The target is a DUF669 domain-containing protein from Loigolactobacillus.

Target sequence: MSLRDRAKKVMGSFDATKESSNGYENIPAGDYNMVLEAAEDTVYKSGYEAFRVKMSVMDGKYAGRTDSTNLNPDADNDYVADTAVKTIARLANAVGLELTDDDWEALDTLQEAFMDSRGKVILCHITESKNKKDPSNPYRNYDFEPSEQPEEIDIQDDDMPF

Starting minibinder sequence: SEEEEEEEKENIRRFIARILQEIQMLIKELRSQGASEEMIAAMNRFLEKLRKMLEKAKTKKELKSLLVLVKQFLFALRDKVEEAN

Backbone model:
Amino acid sequence: MSLRDRAKKVMGSFDATKESSNGYENIPAGDYNMVLEAAEDTVYKSGYEAFRVKMSVMDGKYAGRTDSTNLNPDADNDYVADTAVKTIARLANAVGLELTDDDWEALDTLQEAFMDSRGKVILCHITESKNKKDPSNPYRNYDFEPSEQPEEIDIQDDDMPF
Amino acid sequence: SEEEEEEEKENIRRFIARILQEIQMLIKELRSQGASEEMIAAMNRFLEKLRKMLEKAKTKKELKSLLVLVKQFLFALRDKVEEAN
Repeated sequence: MSLRDRAKKVMGSFDATKESSNGYENIPAGDYNMVLEAAEDTVYKSGYEAFRVKMSVMDGKYAGRTDSTNLNPDADNDYVADTAVKTIARLANAVGLELTDDDWEALDTLQEAFMDSRGKVILCHITESKNKKDPSNPYRNYDFEPSEQPEEIDIQDDDMPF
Repeated sequence: SEEEEEEEKENIRRFIARILQEIQMLIKELRSQGASEEMIAAMNRFLEKLRKMLEKAKTKKELKSLLVLVKQFLFALRDKVEEAN
């Protein structure tokens, strides 16, 4: 990738008059109408694997801000695994998706199950809890509920490019 | 308040505009990957239709509906870019 190509990619979504190159703090704890961006099996460069839920705030002061959480339903720790399973089930309910036993086989089958739910609006509850080892970095906890879906816009077949 | 309502609508408009910019860049990427000129023209026509919808949208309800439609197009384009790789 050339320098020019990288600049075009970054500047397509980065506003230098408003955004910092160092990133910025997470959106505050609270309740948000979110657009589901992705729910996917993610392998980070370190080899860490998680079911990552990516979202963007639809409205209000923080419209356009993104947030994500990593869920580990296959963790060795029972509390971590059980909590992740519950959170994924809450997400599925929030988007009106009924997960089957086959969907729960692996993270990639869960991803396949959620593919058509991208773009659904969900009510996301973000709370913080104490991090004793690093009090300046509280844990962020996520919960999901159904939200009203915007009315669909009728688009004719001859207007669709694919 | 009315002032808060107008600010919220402006925030949603700005969000949609950023997505439309990303869509434009993805269409250019698809062209560089060898998409047909016919396909590119169709995608650009739909992008222009979405821009006109943004100009015409006046209520928060209309803006939220447009945001979802624009996001759906964005996701479809991202999928096509990934398929070509």

All structures here are predicted, and every binding outcome is computed from them rather than measured.

The first variant puts threonine in place of the binder's Glu8, leucine in place of Lys64 and valine in place of Lys80. Glu8, on helix 1, touches target Asp59 and Gly60. On helix 3, Lys64 forms a salt bridge with that aspartate, and Lys80 rests on target Phe162. The modelled interface deteriorates, so the starting design remains the incumbent. Leu64 keeps the packing on target Met58 and Pro150 but loses Asp59, and Thr8 loses a backbone hydrogen bond to Gly60. Binder Lys60 takes over the salt bridge, apparently without making up for these losses.

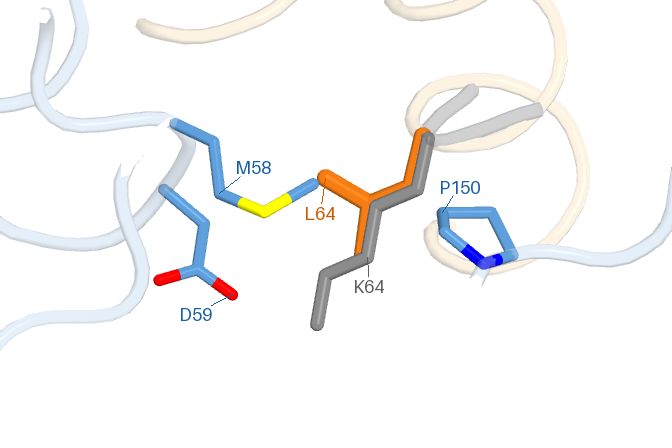
Leucine (orange) in place of binder Lys64 (gray), with target Met58, Asp59 and Pro150 (blue). The close-ups each come from a single predicted structure, whose polar contacts are dashed; the discussion ignores those that don't recur across predictions.

Next come valine in place of Ile12, tryptophan in place of Leu66 and glutamate in place of Lys80. The original binder residues touch target Asp59, Ile153 and Phe162, respectively. The modelled interface deteriorates sharply. Those contacts persist, but binder Glu8 loses its hydrogen bond and Ala42 leaves target Pro161. The bulky tryptophan may shift the fit, or the added negative charge may suit the target's acidic tail poorly.

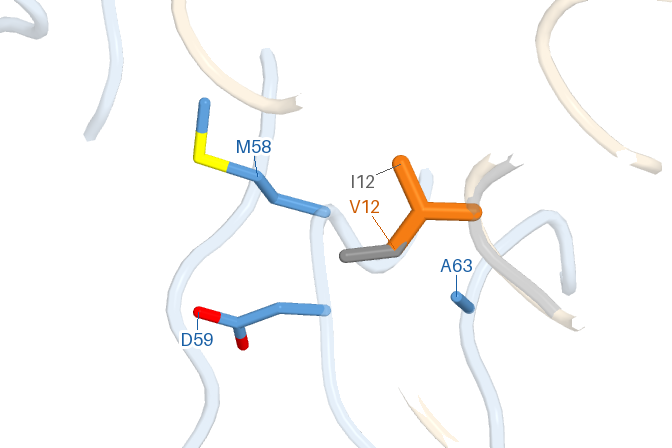
Valine in place of binder Ile12, with the old binder overlaid on the new pose, near target Met58, Asp59 and Ala63.

Binder helix 3 takes proline in place of Lys64, tyrosine in place of Leu66 and alanine in place of Asp79, whose target partners include Asp59, Ile153 and Arg118, respectively. With these changes the modelled interface deteriorates. Tyr66 still meets Ile153, but the salt bridges at 64 and 79 vanish, while one appears between binder Arg14 and target Asp15. The lost charge pairs could be responsible, as could proline's tendency to disturb a helix.

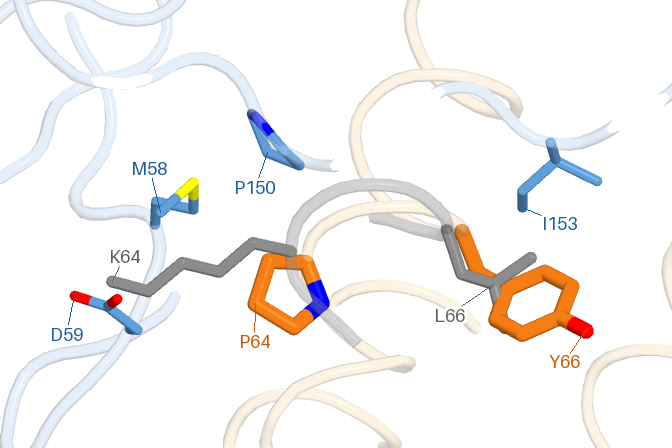
Proline and tyrosine in place of binder Lys64 and Leu66, with target Met58, Asp59, Pro150 and Ile153.

Aspartate in place of binder Met25, which has no steady target contact, accompanies methionine in place of Leu69, which lies against target Ile153 and Ile155. The modelled interface holds about level, and the incumbent stays. Met69 reaches both isoleucines, suggesting that a flexible hydrophobic chain can do leucine's job here.

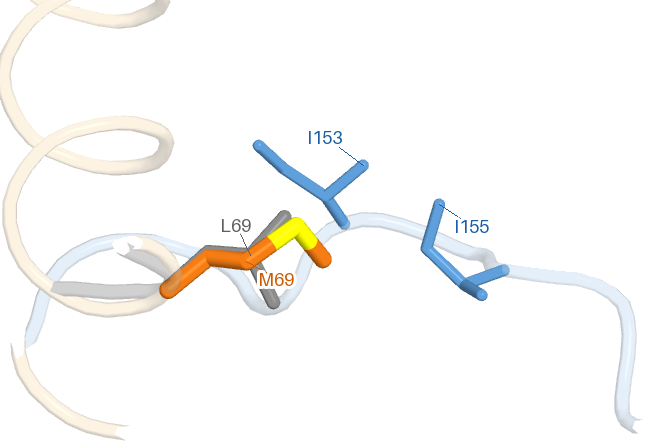
Methionine in place of binder Leu69, with target Ile153 and Ile155.

Another variant has lysine in place of Met39, isoleucine in place of Leu66 and arginine in place of Lys80. Met39, on binder helix 2, grazes target Pro161 and Phe162, while Leu66 meets target Ile153 and Lys80 meets Phe162. Little changes in the modelled interface, and nothing is kept. Lys39 finds no steady partner, but Ile66 and Arg80 preserve their contacts, probably because each resembles the residue it replaces.

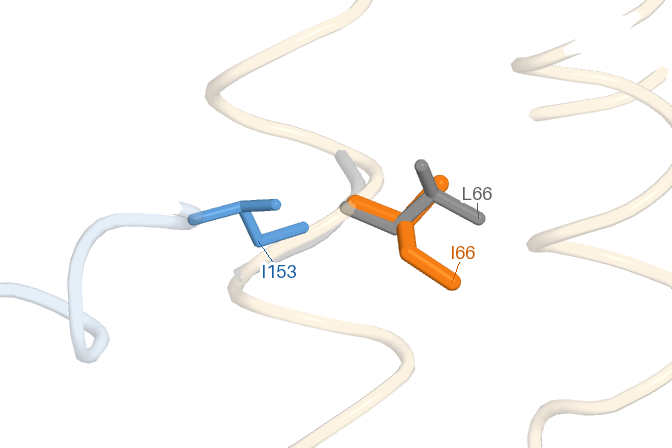
Isoleucine in place of binder Leu66, beside target Ile153.

The binder next receives arginine in place of Lys49, phenylalanine in place of Leu67 and arginine in place of Lys71. The lysines pair with target Asp159 and Glu37, respectively, and Leu67 touches target Met58. The modelled interface deteriorates greatly. Both salt bridges survive and Phe67 adds target Val35, though Arg49 no longer packs against Asp159 and binder Arg18 loses its hydrogen bond to target Gly64. Crowding by larger side chains is possible, but the contacts hardly explain so large a decline.

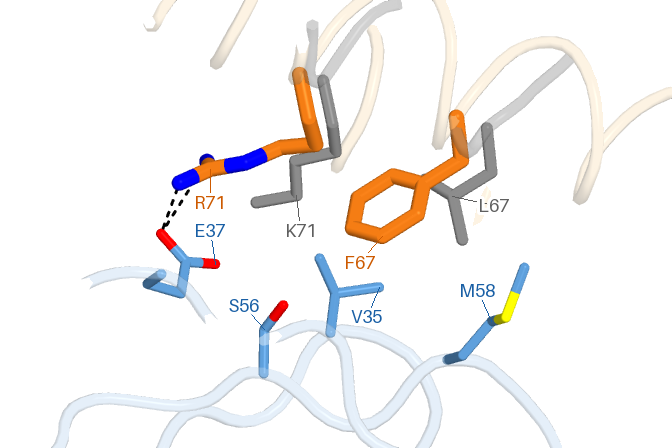
Arginine and phenylalanine in place of binder Lys71 and Leu67, with target Val35, Glu37, Ser56 and Met58.

Isoleucine in place of Glu22 comes with leucine in place of Phe46 and arginine in place of Leu67. Binder Glu22 has no steady partner, Phe46 lies against target Ile155, Met160 and Pro161, and Leu67 covers target Met58. The modelled interface deteriorates severely. The binder cannot be placed reliably, so its new contacts are unknown. Shrinking the aromatic side chain or bringing a charge against the methionine could each undermine hydrophobic packing.

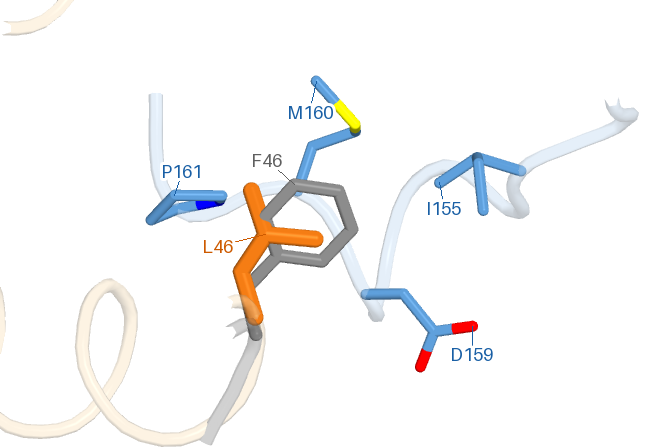
Leucine in place of binder Phe46, overlaid on the earlier design's pose, with target Ile155, Asp159, Met160 and Pro161.

The next changes are lysine in place of binder Ala42, which touches target Pro161, and histidine in place of Gln72, which has no steady contact. The modelled interface improves, and this variant becomes the incumbent, carrying both changes forward. Lys42 stays on the proline, while His72 brushes target Arg118 and Gly119. Lysine may offer more packing surface and a favorable charge near the acidic tail, but its contribution cannot be separated from histidine's.

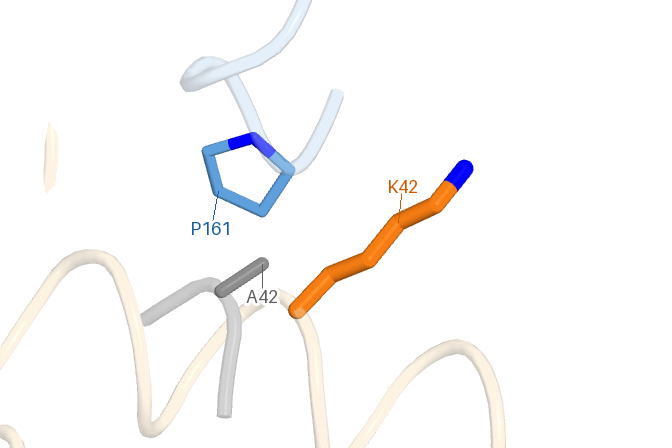
Lysine in place of binder Ala42, beside target Pro161.

The new incumbent receives tyrosine in place of Phe15, lysine in place of Arg18 and arginine in place of Lys64. Phe15 rests on target Ser56 and Gly64, Arg18 bonds to that glycine's backbone, and Lys64 pairs with target Asp59. The modelled interface is essentially unchanged, so the incumbent stands. Tyr15 gains a hydrogen bond to Ser56, Lys18 loses contact, and Arg64 retains the salt bridge. The gain and loss may cancel, or both may be minor.

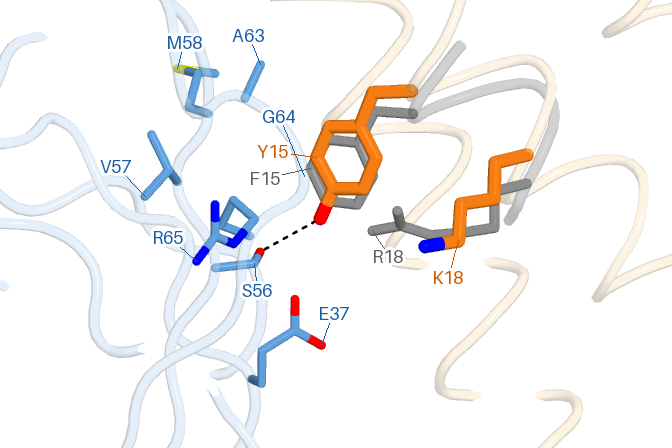
Tyrosine and lysine in place of binder Phe15 and Arg18, with target residues including Ser56, Met58 and Gly64.

Glutamine in place of Glu8 is combined with asparagine in place of Arg14 and glutamine in place of Arg45. Of these binder residues only Glu8 steadily engages the target, bonding to the Gly60 backbone near the like-charged Asp59. The modelled interface stays about level, and the changes are dropped. None of the new residues holds a contact, and binder Arg18 loses its hydrogen bond. Relief of charge repulsion may offset the lost bonds.

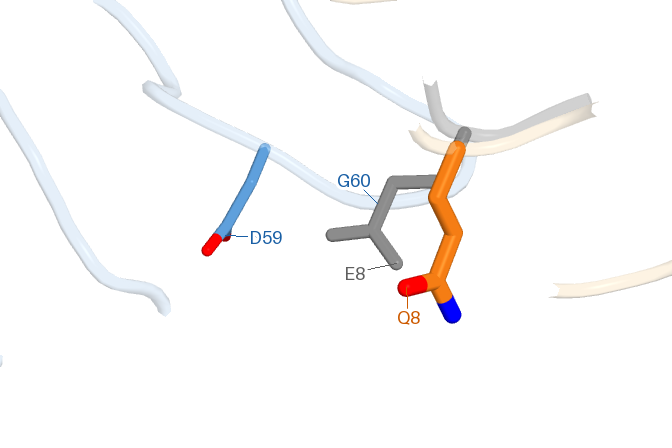
Glutamine in place of binder Glu8, with target Asp59 and Gly60.

On binder helix 3, arginine goes in place of Leu69, which contacts target Ile153 and Ile155, and glutamate in place of Asp79, the partner of target Arg118. A large deterioration of the modelled interface follows. Glu79 keeps the salt bridge, whereas Arg69 loses Ile153. Since methionine is tolerated at 69, a charge on this hydrophobic patch is the likelier cause, though the longer acid may contribute.

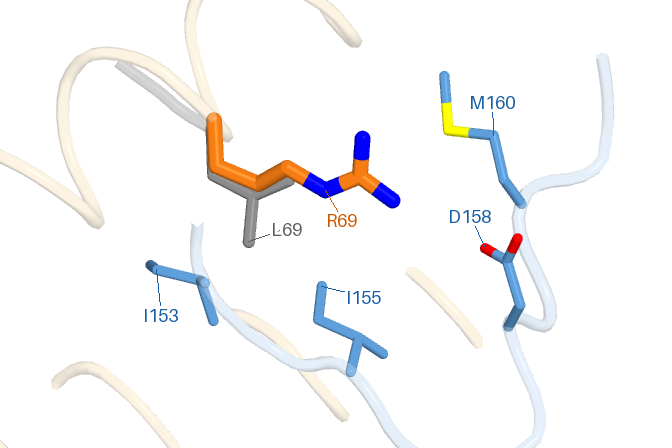
Arginine in place of binder Leu69, with target Ile153, Ile155, Asp158 and Met160.

A further variant carries histidine in place of Phe46, asparagine in place of Asp79 and arginine in place of Lys80. In the incumbent, Phe46 covers target Ile155, Met160 and Pro161, Asp79 pairs with target Arg118, and Lys80 touches target Phe162. The modelled interface deteriorates steeply. His46 loses the proline, Asn79 trades the salt bridge for a hydrogen bond, and Arg80 disengages. Arginine at 80 is tolerated in an earlier variant, so suspicion falls on the smaller, more polar ring and the neutralized acid.

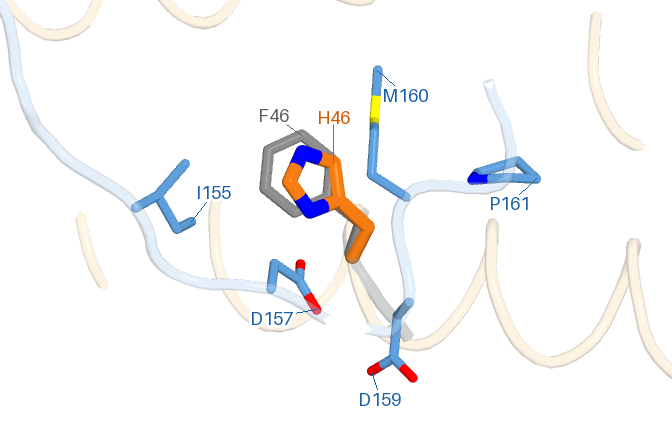
Histidine in place of binder Phe46, with target Ile155, Asp157, Asp159, Met160 and Pro161.

Lysine in place of binder Glu8, which sits by target Asp59 and Gly60, is paired with tyrosine in place of Phe75, which lies on target Glu37 and Arg118. There is no clear change in the modelled interface, and neither is adopted. Lys8 only skims Gly60, while Tyr75 hydrogen-bonds to Glu37 and the backbone of target Leu36. These bonds may merely repay the cost of removing water from the hydroxyl, or balance the bond lost at position 8.

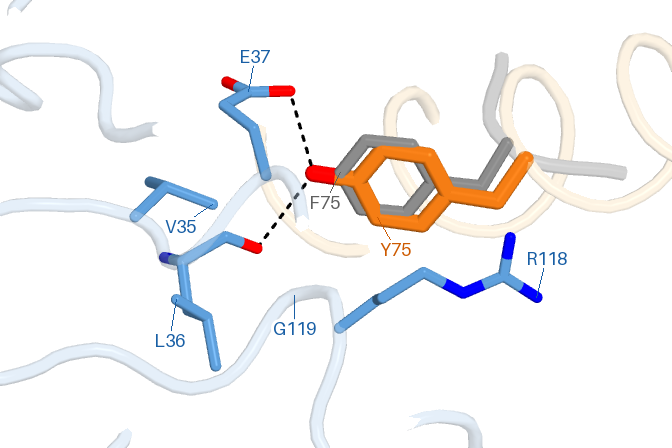
Tyrosine in place of binder Phe75, with target Val35, Leu36, Glu37, Arg118 and Gly119.

The binder then takes serine in place of Met43, aspartate in place of Leu66 and methionine in place of Leu69. Met43 touches target Pro161 and Phe162, both leucines meet target Ile153, and Leu69 also reaches Ile155. Here the modelled interface deteriorates. Ser43 loses Phe162, Asp66 sets a charge against Ile153, and Met69 keeps both isoleucines. Given the earlier tolerance of Met69, reduced hydrophobic cover at 43 or 66 is the probable cost.

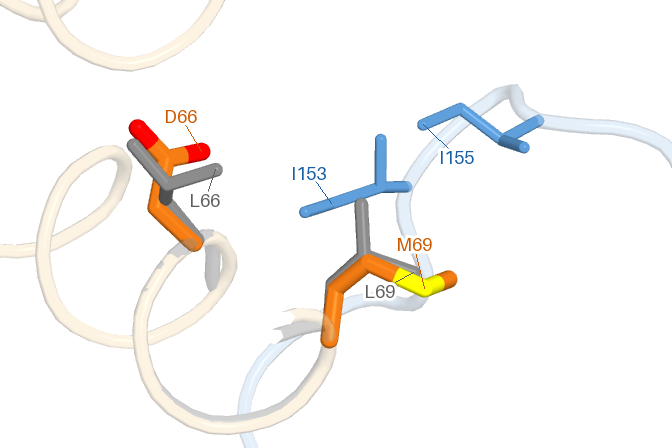
Methionine and aspartate in place of binder Leu69 and Leu66, with target Ile153 and Ile155.

Methionine in place of Arg14 joins aspartate in place of Ser65 and histidine in place of Leu66. Binder Arg14 has no steady partner, Ser65 bonds to the backbone of target Glu151, and both Ser65 and Leu66 touch target Ile153. The modelled interface deteriorates by a wide margin. Asp65 keeps the bond but sits near Glu151's negative charge, His66 scarcely reaches Ile153, and binder Lys64 leaves target Pro150. Repulsion and poorer packing plausibly act together.

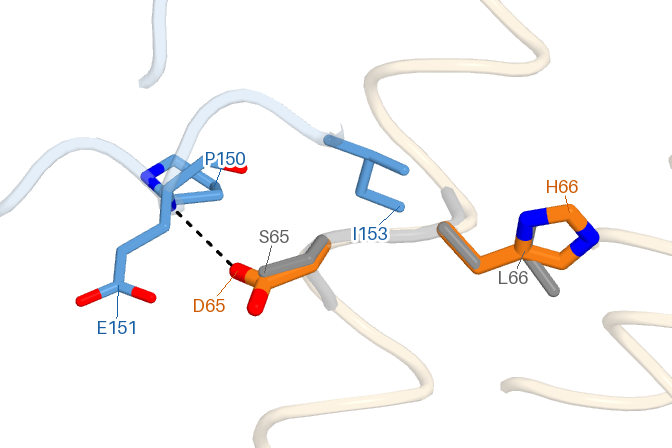
Aspartate and histidine in place of binder Ser65 and Leu66, with target Pro150, Glu151 and Ile153.

Another variant brings phenylalanine in place of Met43, valine in place of Lys60 and isoleucine in place of Val68. Binder Met43 rests on target Pro161 and Phe162, Lys60 has no steady contact, and Val68 touches target Pro150. The modelled interface improves, and all three changes are kept. Phe43 retains methionine's partners, Val60 stays unengaged, and Ile68 additionally reaches target Val35, although binder Phe46 loses target Met160. Fuller hydrophobic packing at 43 or 68 is a reasonable explanation, but no change is tested alone.

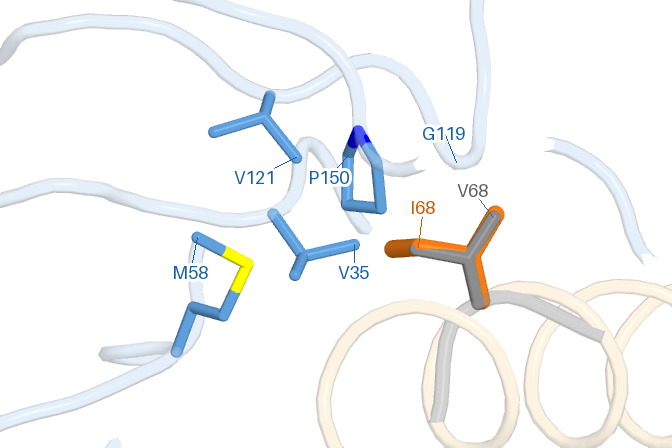
Isoleucine in place of binder Val68, with target Val35, Met58, Gly119, Val121 and Pro150.

This incumbent is the best design overall, with a confidently predicted interface. It differs from the start by Lys42, Phe43, Val60, Ile68 and His72.

Final sequence: SEEEEEEEKENIRRFIARILQEIQMLIKELRSQGASEEMIAKFNRFLEKLRKMLEKAKTVKELKSLLILVKHFLFALRDKVEEAN

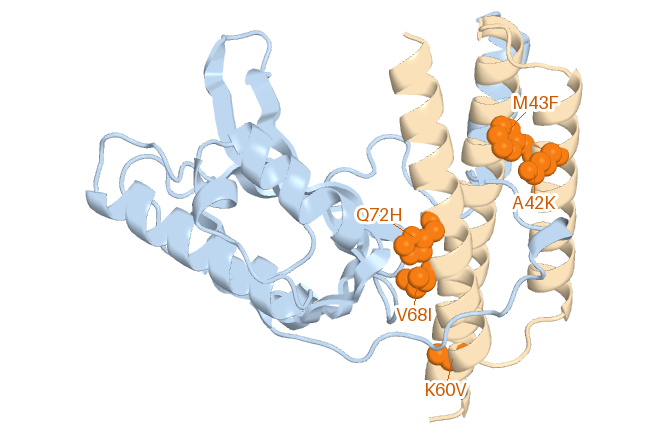
The final complex, with the target pale blue, the binder pale orange and side chains that differ from the start as orange spheres.

The predictions favor a binder whose helices 2 and 3 give hydrophobic cover to the target's tail, from Pro150 to Phe162. On the binder, that means phenylalanine at 46, a large nonpolar residue at 43, leucine or isoleucine at 66, and leucine or methionine at 69, with Phe73, Ala76 and Leu77 around target Phe162. Binder Leu67 and Ile68 extend this surface to target Met58 and Val35.

Around that core, the favored designs keep complementary charges: positive at binder positions 49, 61, 64 and 71, facing target Asp159, Glu151, Asp59 and Glu37, and aspartate at 79, facing target Arg118. Binder Lys42 and His72 are favored as a pair. Position 8 is permissive, and variants adding tyrosine hydrogen bonds at 15 or 75 bring no net predicted gain.

The predictions disfavor charged or polar residues at the hydrophobic positions, bulky aromatics at 66 or 67, an acid at 65, and removal of the charges at 64 or 79. Each of these cautions is an inference from changes made in combination.